Designing a nanobody against a FliN-like domain protein

A glutamate projects from a strand of the target, and in the starting model arginines from the nanobody's CDR1 and CDR3 loops converge on its negative charge. The target is a flagellar motor switch protein FliN-like C-terminal domain-containing protein from Bacteroidota, and the sequence shown may be just one domain of it. Every structure and verdict here comes from prediction, and none from measurement.

Target sequence: MSGSGGGEYVPPQRAKFDCETSQIITILSSIDLVVLKKLSVENILEIEIGKNEALIVLNADGEIIGSIVHPSTADIIECIKIGNHYEAEIIEINYPACKVKIKRS

Starting nanobody: EVQLVESGGGLVQPGGSLRLSCAASGFDFDLRYMSWVRQAPGKGLEWVATIEPFTLSTDYVDSVKGRFTISRDNAKKSLYLQMNSLRAEDTAVYYCARTRRRGPTILYRGQGTLVTVSS

A model of the two together, with the target as the first chain:
């Protein structure tokens, strides 16, 4: 677009992940379907850092249901390392897919 | 192969002190919530203390607050429990455990070390 005397074009600032307020909706990756069958919408899952800088999602019994692969994964990991904790709420199950909302807990 | 090996238990008089150690291997110790849990004779497992992997924040069951200190050395893959002002009620087998952040669920534990507090 043309720029003129009123000001320089500044590209839209990319949304920065805020450790305290950002929320993410995503479909879980690498789902354990046996574990998924035990779960329901509104269940709350814990998020931990897994191997290879991945995020793993655990149910109340400590079973891994799946992982999170998302552009914000690295940001969430850094937020966890400085003391934030995150949970994944199941918002939709369309077997074999499971959609979660990730937020600070 | 996950291994957690506790040591440092023994017989001690009330008011005494002991330091428990746990050597960990076979998992990402430095990324995990680690806890001490104990089992008194004839009783179920009781959570004692937890330490976070990054911030090293700690939490304790009320009955040991001010007397016990959990700590970790991620470079040595080791977990510790300093136990001061011991009471007969602290008599138990103490287990080093990998746990979740919340709740008493134990994902891995060692074989335990016996602490006997007896006058």
């Amino acid at each position: 677009m043309s720029g003129s005397g009123g000001g320089e074009y500044v590209p839209p600032q990319r949304a920065k992940f805020d450790c305290e307020t950002s929320q993410i909706i995503t479909i879980l990756s690498s789902i354990d379907l046996v574990v998924l069958k035990k779960l329901s919408v509104e269940n709350i899952l814990e998020i931990e850092i897994g191997k290879n800088e991945a995020l793993i999602v655990l149910n109340a019994d400590g079973e891994i249901i799946g992982s999170i692969v998302h552009p914000s994964t690295a940001d969430i990991i850094e937020c966890i390392k400085i003391g934030n904790h995150y949970e994944a709420e199941i918002i939709e199950i369309n077997y074999p897919a499971c959609k979660v909302k990730i937020k600070r807990s | 192969e996950v291994q957690l090996v506790e040591s440092g238990g023994g017989l001690v008089q009330p008011g005494g002190s002991l330091r428990l150690s746990c050597a960990a291997s076979g998992f990402d110790f430095d990324l995990r919530y680690m806890s001490w849990v104990r089992q008194a004779p004839g009783k179920g497992l009781e959570w004692v203390a937890t330490i976070e992997p990054f911030t090293l924040s700690t939490d304790y069951v009320d009955s040991v607050k001010g007397r016990f200190t959990i700590s970790r050395d991620n470079a040595k893959k080791s977990l510790y429990l300093q136990m001061n002002s011991l009471r007969a009620e602290d008599t138990a087998v103490y287990y080093c455990a990998r746990t979740r952040r919340r709740g008493p669920t134990i994902l891995y534990r060692g074989q335990g070390t016996l602490v006997t507090v007896s006058s």

Residues are numbered sequentially along each chain, without an antibody scheme, and all substitutions are in the binder. The glutamate is target Glu48, which forms salt bridges with binder Arg32 and Arg98. Elsewhere, CDR2 meets target Ile49, Ile80, Lys81 and His85, while CDR3 reaches target Glu46 and the loop around Ala60.

Round 1 changes Tyr33 to Glu, Arg100 to Met and Arg102 to Leu, a set predicted to strengthen binding. In CDR3, Arg100 has a salt bridge to target Glu46 and a hydrogen bond to the Ala60 backbone. Methionine gives these up and rests against Glu46 and Gly62. Where Arg102 only grazes the target, Leu102 lies against Glu46 and makes a backbone hydrogen bond to it. Position 33 in CDR1 goes from faint contact to nothing steady, binder Thr55 gains contact with target Ile82, and binder Arg101 loses its hydrogen bond to target Ser105. A closer fit along the strand may outweigh the lost charge pair, though no single substitution can take the credit. All three are carried forward.

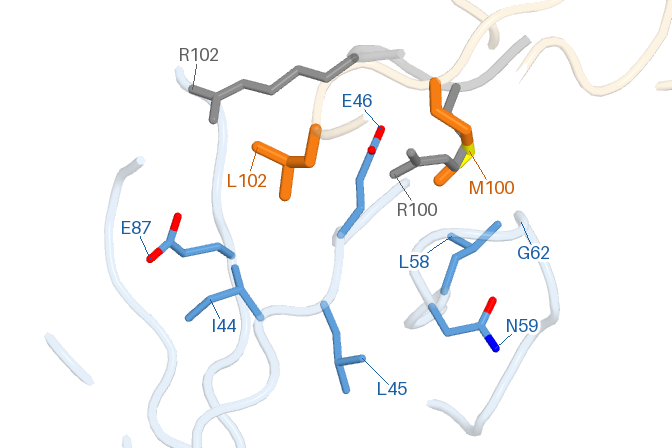
Arg100 to Met and Arg102 to Leu, with old side chains gray, new ones orange, and target residues including Ile44, Glu46 and Gly62 blue. Here and below, any dashes link polar atoms that lie close in one sampled model; the discussion ignores those that don't recur across predictions.

In round 2, Glu52 to Arg with Phe54 to Asn is computed to be highly unfavorable, and both are discarded. In the best design so far, these CDR2 residues have distinct jobs: Glu52 hydrogen-bonds to target His85, and Phe54 covers target Ile49, Ile80 and Lys81. The variant cannot be placed reliably on the target. Removing an aromatic ring from a largely hydrophobic patch is a plausible cause, but the charge reversal may contribute.

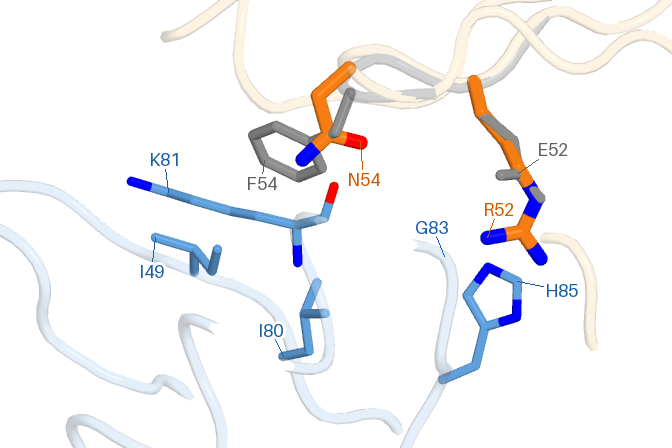
Phe54 to Asn and Glu52 to Arg, overlaid on the earlier pose near target Ile49, Ile80, Lys81 and His85.

Round 3 pairs Glu52 to Asn with Ile106 to Val and outperforms the best design so far in silico. Asn52 only brushes target His85, giving up the hydrogen bond, and position 106 in CDR3 has no lasting target contact before or after. The contacts do not explain the gain. Both substitutions stay.

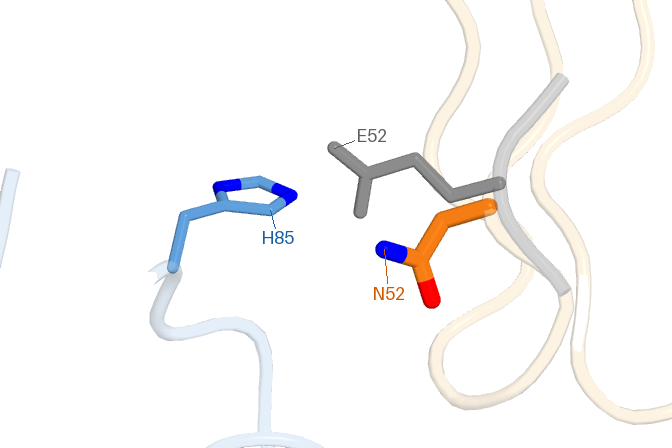
Glu52 to Asn beside target His85.

Round 4 returns Met100 to Arg, which is predicted to weaken binding. Arginine recovers the salt bridge with target Glu46 and bonds to the backbone of target Asn59, but binder Arg101 and Leu102 lose their backbone hydrogen bonds to Glu46. This suggests that an attractive charge pair can cost more than it earns if it unsettles the neighboring main chain. Methionine remains.

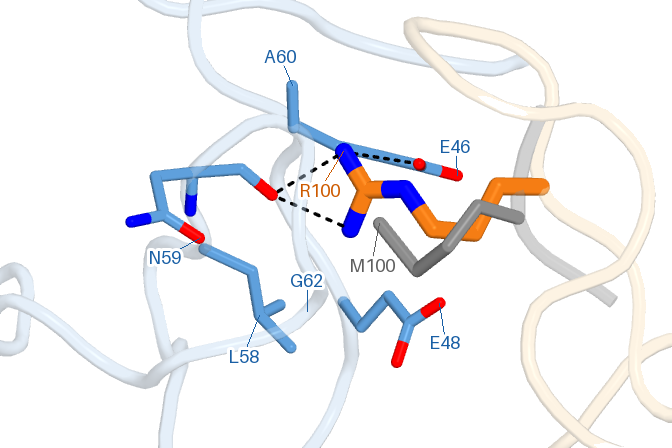
Met100 to Arg among target Glu46, Asn59, Ala60 and Gly62.

Pro104 to Asn, in round 5, is predicted to stabilize the complex. Neither residue holds a steady contact with the target, yet binder Met100 and Leu102 now both reach target Ala60. Proline restricts backbone geometry, so replacing it may let CDR3 settle more closely. Asn104 joins the best design so far.

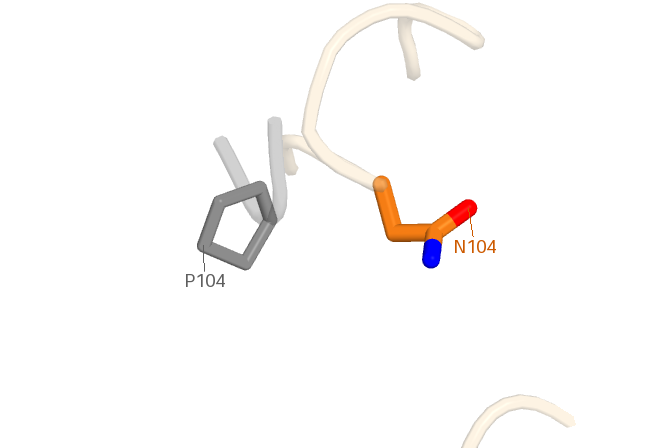
Pro104 to Asn, with no target residue near enough to be drawn.

Round 6 changes Arg101 to Leu and is predicted to weaken binding sharply. Leucine preserves the backbone hydrogen bond to target Glu46 and still leans on target His85, but its hydrocarbon side chain cannot hydrogen-bond to that histidine as arginine does. Binder Met100 also loses contact with target Ala60. The polar end of Arg101 therefore appears to matter, and it is retained.

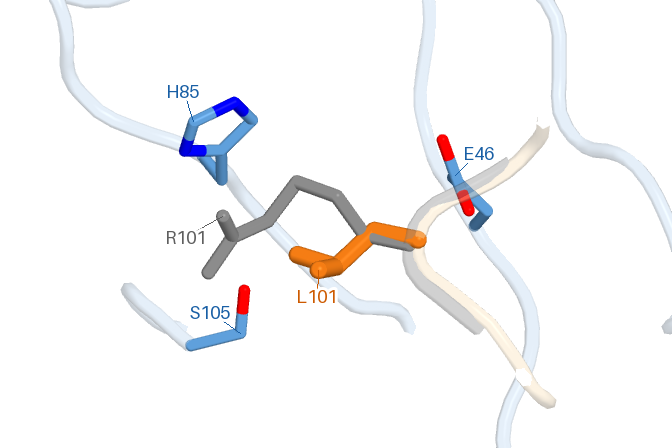
Arg101 to Leu near target Glu46, His85 and Ser105.

In round 7, Met100 to Arg with Val106 to Phe underperforms by a wide margin in silico and is dropped. Phe106, like valine, finds no steady partner. Arg100 pairs with target Glu46 but lacks methionine's contact with Ala60. Binder Leu102 loses its backbone bond to Glu46, and binder Thr105 its bond to the Ala60 backbone. The damage resembles round 4, although the phenylalanine may add to it.

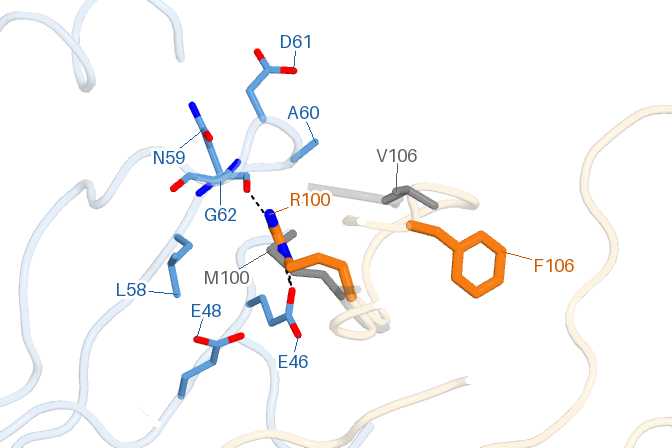
Met100 to Arg and Val106 to Phe, with target Glu46, Glu48 and Leu58 through Gly62.

Round 8 combines Leu31 to Ile, Asn52 to Asp and Thr55 to Asn, and the result is computed to be strongly unfavorable. Position 31 in CDR1 still touches target Ile49, and position 52 remains at the fringe of target His85. The clearest difference is that Thr55 sits against Ile82 on the target helix, whereas Asn55 merely skims Lys81, Ile82 and Gly83. Threonine's methyl group may suit that surface better, but the effects cannot be separated. None is kept.

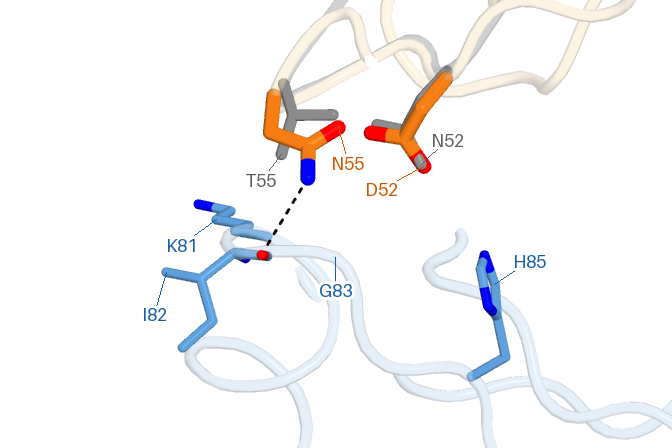
Thr55 to Asn and Asn52 to Asp near target Lys81, Ile82, Gly83 and His85.

Asp28 to Ile and Phe54 to Trp, in round 9, are predicted to destabilize the complex greatly and are set aside. The partners are unchanged: target Lys51 for position 28, and target Ile49, Ile80 and Lys81 for position 54. Contacts alone thus give no explanation. Tryptophan may fit the patch less well, or a negative charge beside Lys51 may be useful.

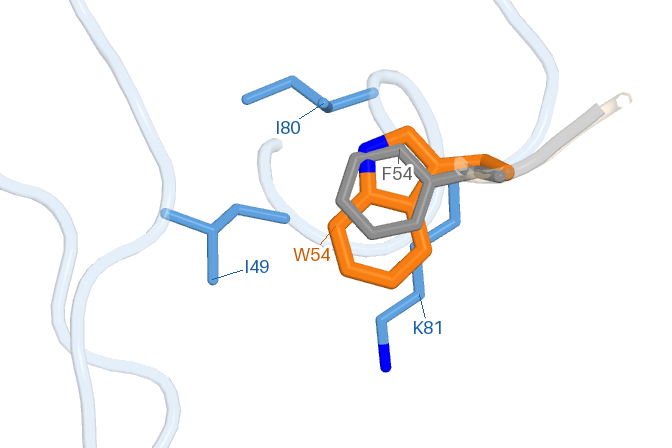
Phe54 to Trp against target Ile49, Ile80 and Lys81.

Round 10 makes Met100 to Arg alone, now with Asn104 present, and predicted binding weakens greatly. Arginine keeps methionine's contacts with target Glu46 and Ala60, adding a salt bridge to the former and a hydrogen bond to the Asn59 backbone. However, binder Leu102 and Thr105 lose the same hydrogen bonds as in round 7, so arginine is enough to cause that disruption in the model. Met100 stays.

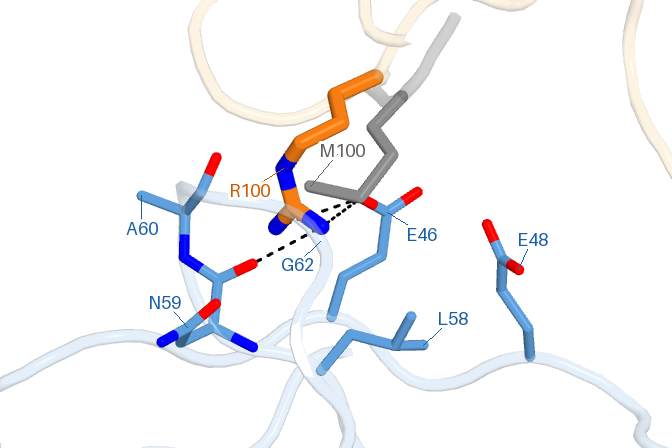
Met100 to Arg beside target Glu46, Asn59 and Ala60.

Round 11 introduces Leu31 to Trp and Thr55 to Trp, a pair computed to be very unfavorable. Trp31 extends from target Ile49 onto Gly50 and Lys51. Trp55 keeps target Ile82 and adds Lys81, including a hydrogen bond to its backbone, and binder Arg32 presses against target Glu48. Meanwhile, binder Phe54 loses target Ile80, and binder Thr105 loses its bond to target Ala60. The large rings may win local contact by shifting the rest of the interface. Neither is adopted.

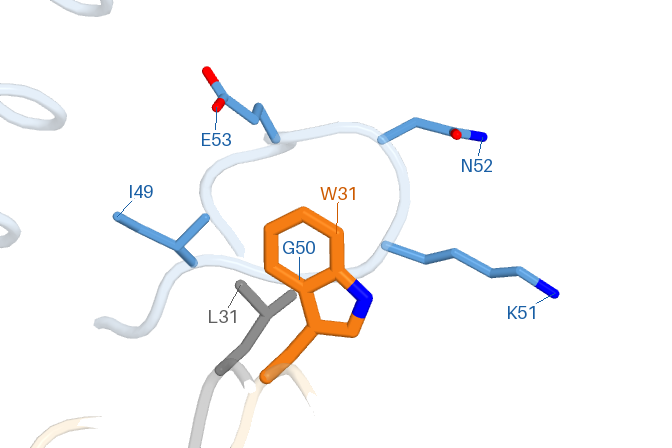
Leu31 to Trp along target Ile49, Gly50 and Lys51.

In round 12, Asp28 to Gln, Phe54 to Arg and Met100 to Trp together underperform severely in silico and are rejected. The original residues touch target Lys51, the Ile49 patch and the Glu46 region, respectively. No trustworthy arrangement emerges for the variant, so its contacts are unknown, though burying a charge on the hydrophobic patch is likely to be costly.

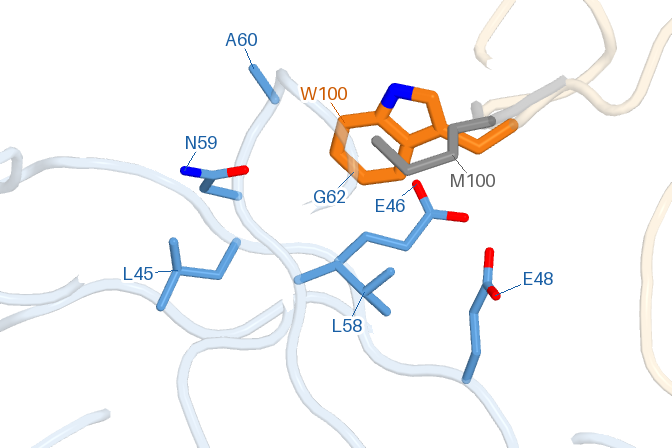
Met100 to Trp, superimposed on the earlier pose near target Glu46, Leu58 and Ala60.

Round 13 changes Asp28 to Trp, Thr55 to Gln and Arg98 to Glu, and is predicted to destabilize the complex severely. Beforehand, Asp28 touches target Lys51, Thr55 touches target Ile82, and Arg98 pairs with target Glu48. Afterward, the binding geometry is too uncertain to read. Repulsion between the new glutamate and Glu48 is a reasonable suspect, but it is not isolated. The best design so far stands.

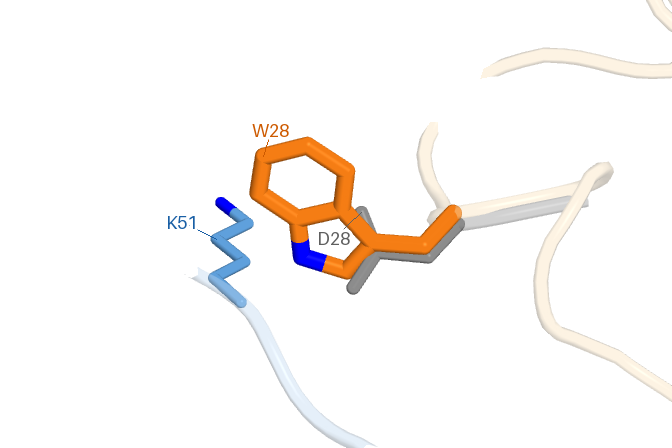
Asp28 to Trp, placed in the earlier pose beside target Lys51.

Arg98 to Leu, in round 14, is computed to be unfavorable. Leucine loses the salt bridge to target Glu48 and finds nothing steady in its place. The effect spreads: binder Arg32 loses both its salt bridge to Glu48 and its hydrogen bond to the target Ile49 backbone, and binder Met100 leaves target Ala60. Arg98, which is kept, seems to help position CDR1 as well as its own loop.

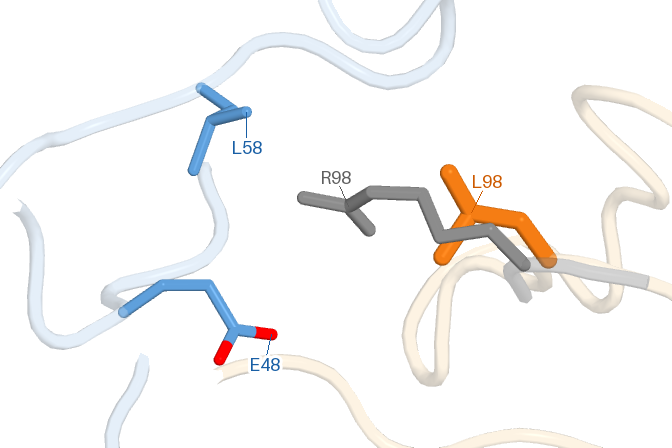
Arg98 to Leu near target Glu48 and Leu58.

Round 15 changes only Phe54 to Glu and is predicted to weaken binding drastically. With the ring gone from target Ile49, Ile80 and Lys81, the model offers no dependable complex. A carboxylate is costly to strip of water beside isoleucines, and the nearby lysine apparently does not compensate. Phe54 remains.

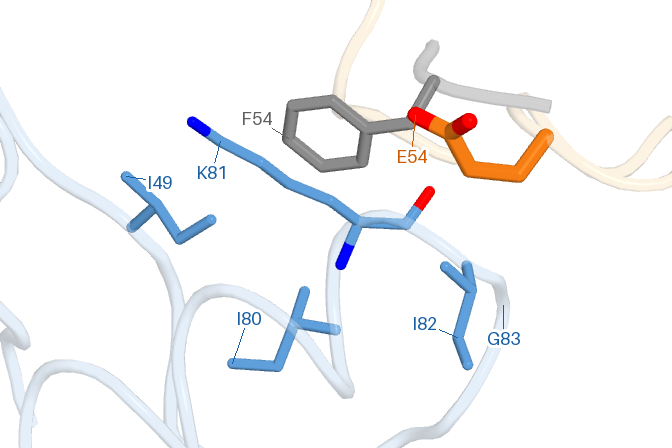
Phe54 to Glu, overlaid on the earlier pose by target Ile49, Ile80 and Lys81.

In round 16, Met100 to Arg with Leu107 to Ser underperforms heavily in silico and is discarded. Arg100 again engages target Glu46 and Asn59, while binder Arg101 and Leu102 lose their backbone bonds to Glu46 and binder Thr105 its bond to target Ala60. The small serine also gives up leucine's contact with target Gly62. Because Arg100 alone already carries a large penalty, the cost of Ser107 is unclear.

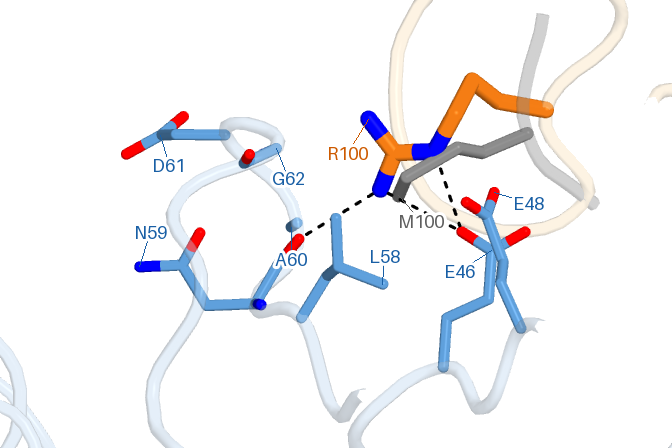
Met100 to Arg with target Glu46, Asn59, Ala60 and Gly62.

Round 17 couples Arg32 to Lys with Asn52 to Tyr and is predicted to destabilize the complex. Lysine keeps the salt bridge to target Glu48 but lacks the hydrogen bond to the Ile49 backbone, perhaps because it cannot span both partners as arginine's broad guanidinium group does. Tyr52 makes fuller contact with target His85 than asparagine, yet binder Arg101 and Thr105 lose their bonds to target Glu46 and Ala60. Either substitution could be responsible, and neither is kept.

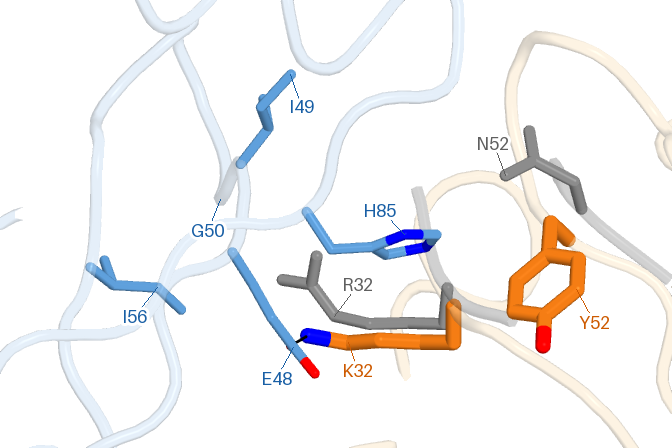
Arg32 to Lys and Asn52 to Tyr near target Glu48, Ile49 and His85.

The best design overall is the one from round 5, which far outperforms the start in silico. It carries Tyr33 to Glu, Glu52 to Asn, Arg100 to Met, Arg102 to Leu, Pro104 to Asn and Ile106 to Val.

Final nanobody: EVQLVESGGGLVQPGGSLRLSCAASGFDFDLREMSWVRQAPGKGLEWVATINPFTLSTDYVDSVKGRFTISRDNAKKSLYLQMNSLRAEDTAVYYCARTMRLGNTVLYRGQGTLVTVSS

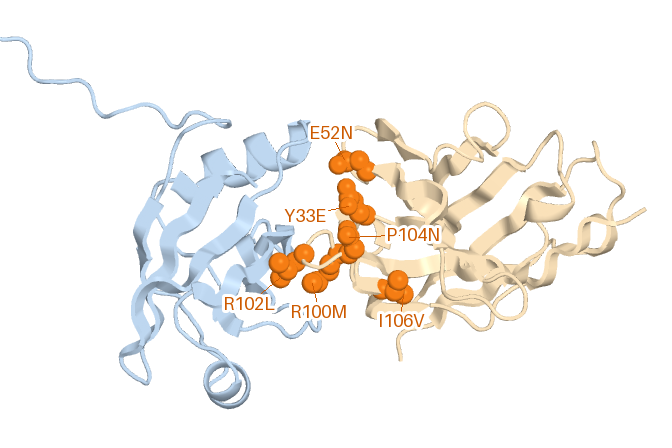
The whole final complex, with the target pale blue, the binder pale orange, and side chains that differ from the start as orange spheres.

For this target, the predictions favor arginines at binder positions 32 and 98 facing target Glu48, and phenylalanine at 54 on the patch of target Ile49, Ile80 and Lys81. In CDR3 they favor nonpolar Met100 and Leu102 against target Glu46 and Ala60, with Arg101 hydrogen-bonding to target His85 and asparagine in place of proline at 104. The backbone bonds to target Glu46 and the bond from binder Thr105 to target Ala60 appear worth protecting. Binder Asp28, Leu31, Thr55 and Leu107 complete the interface, though none is tested alone. The predictions disfavor a polar or charged residue at 54, leucine at 98 or 101, tryptophans at 31 and 55 together, and arginine at 100, whose salt bridge repeatedly comes with the loss of neighboring hydrogen bonds.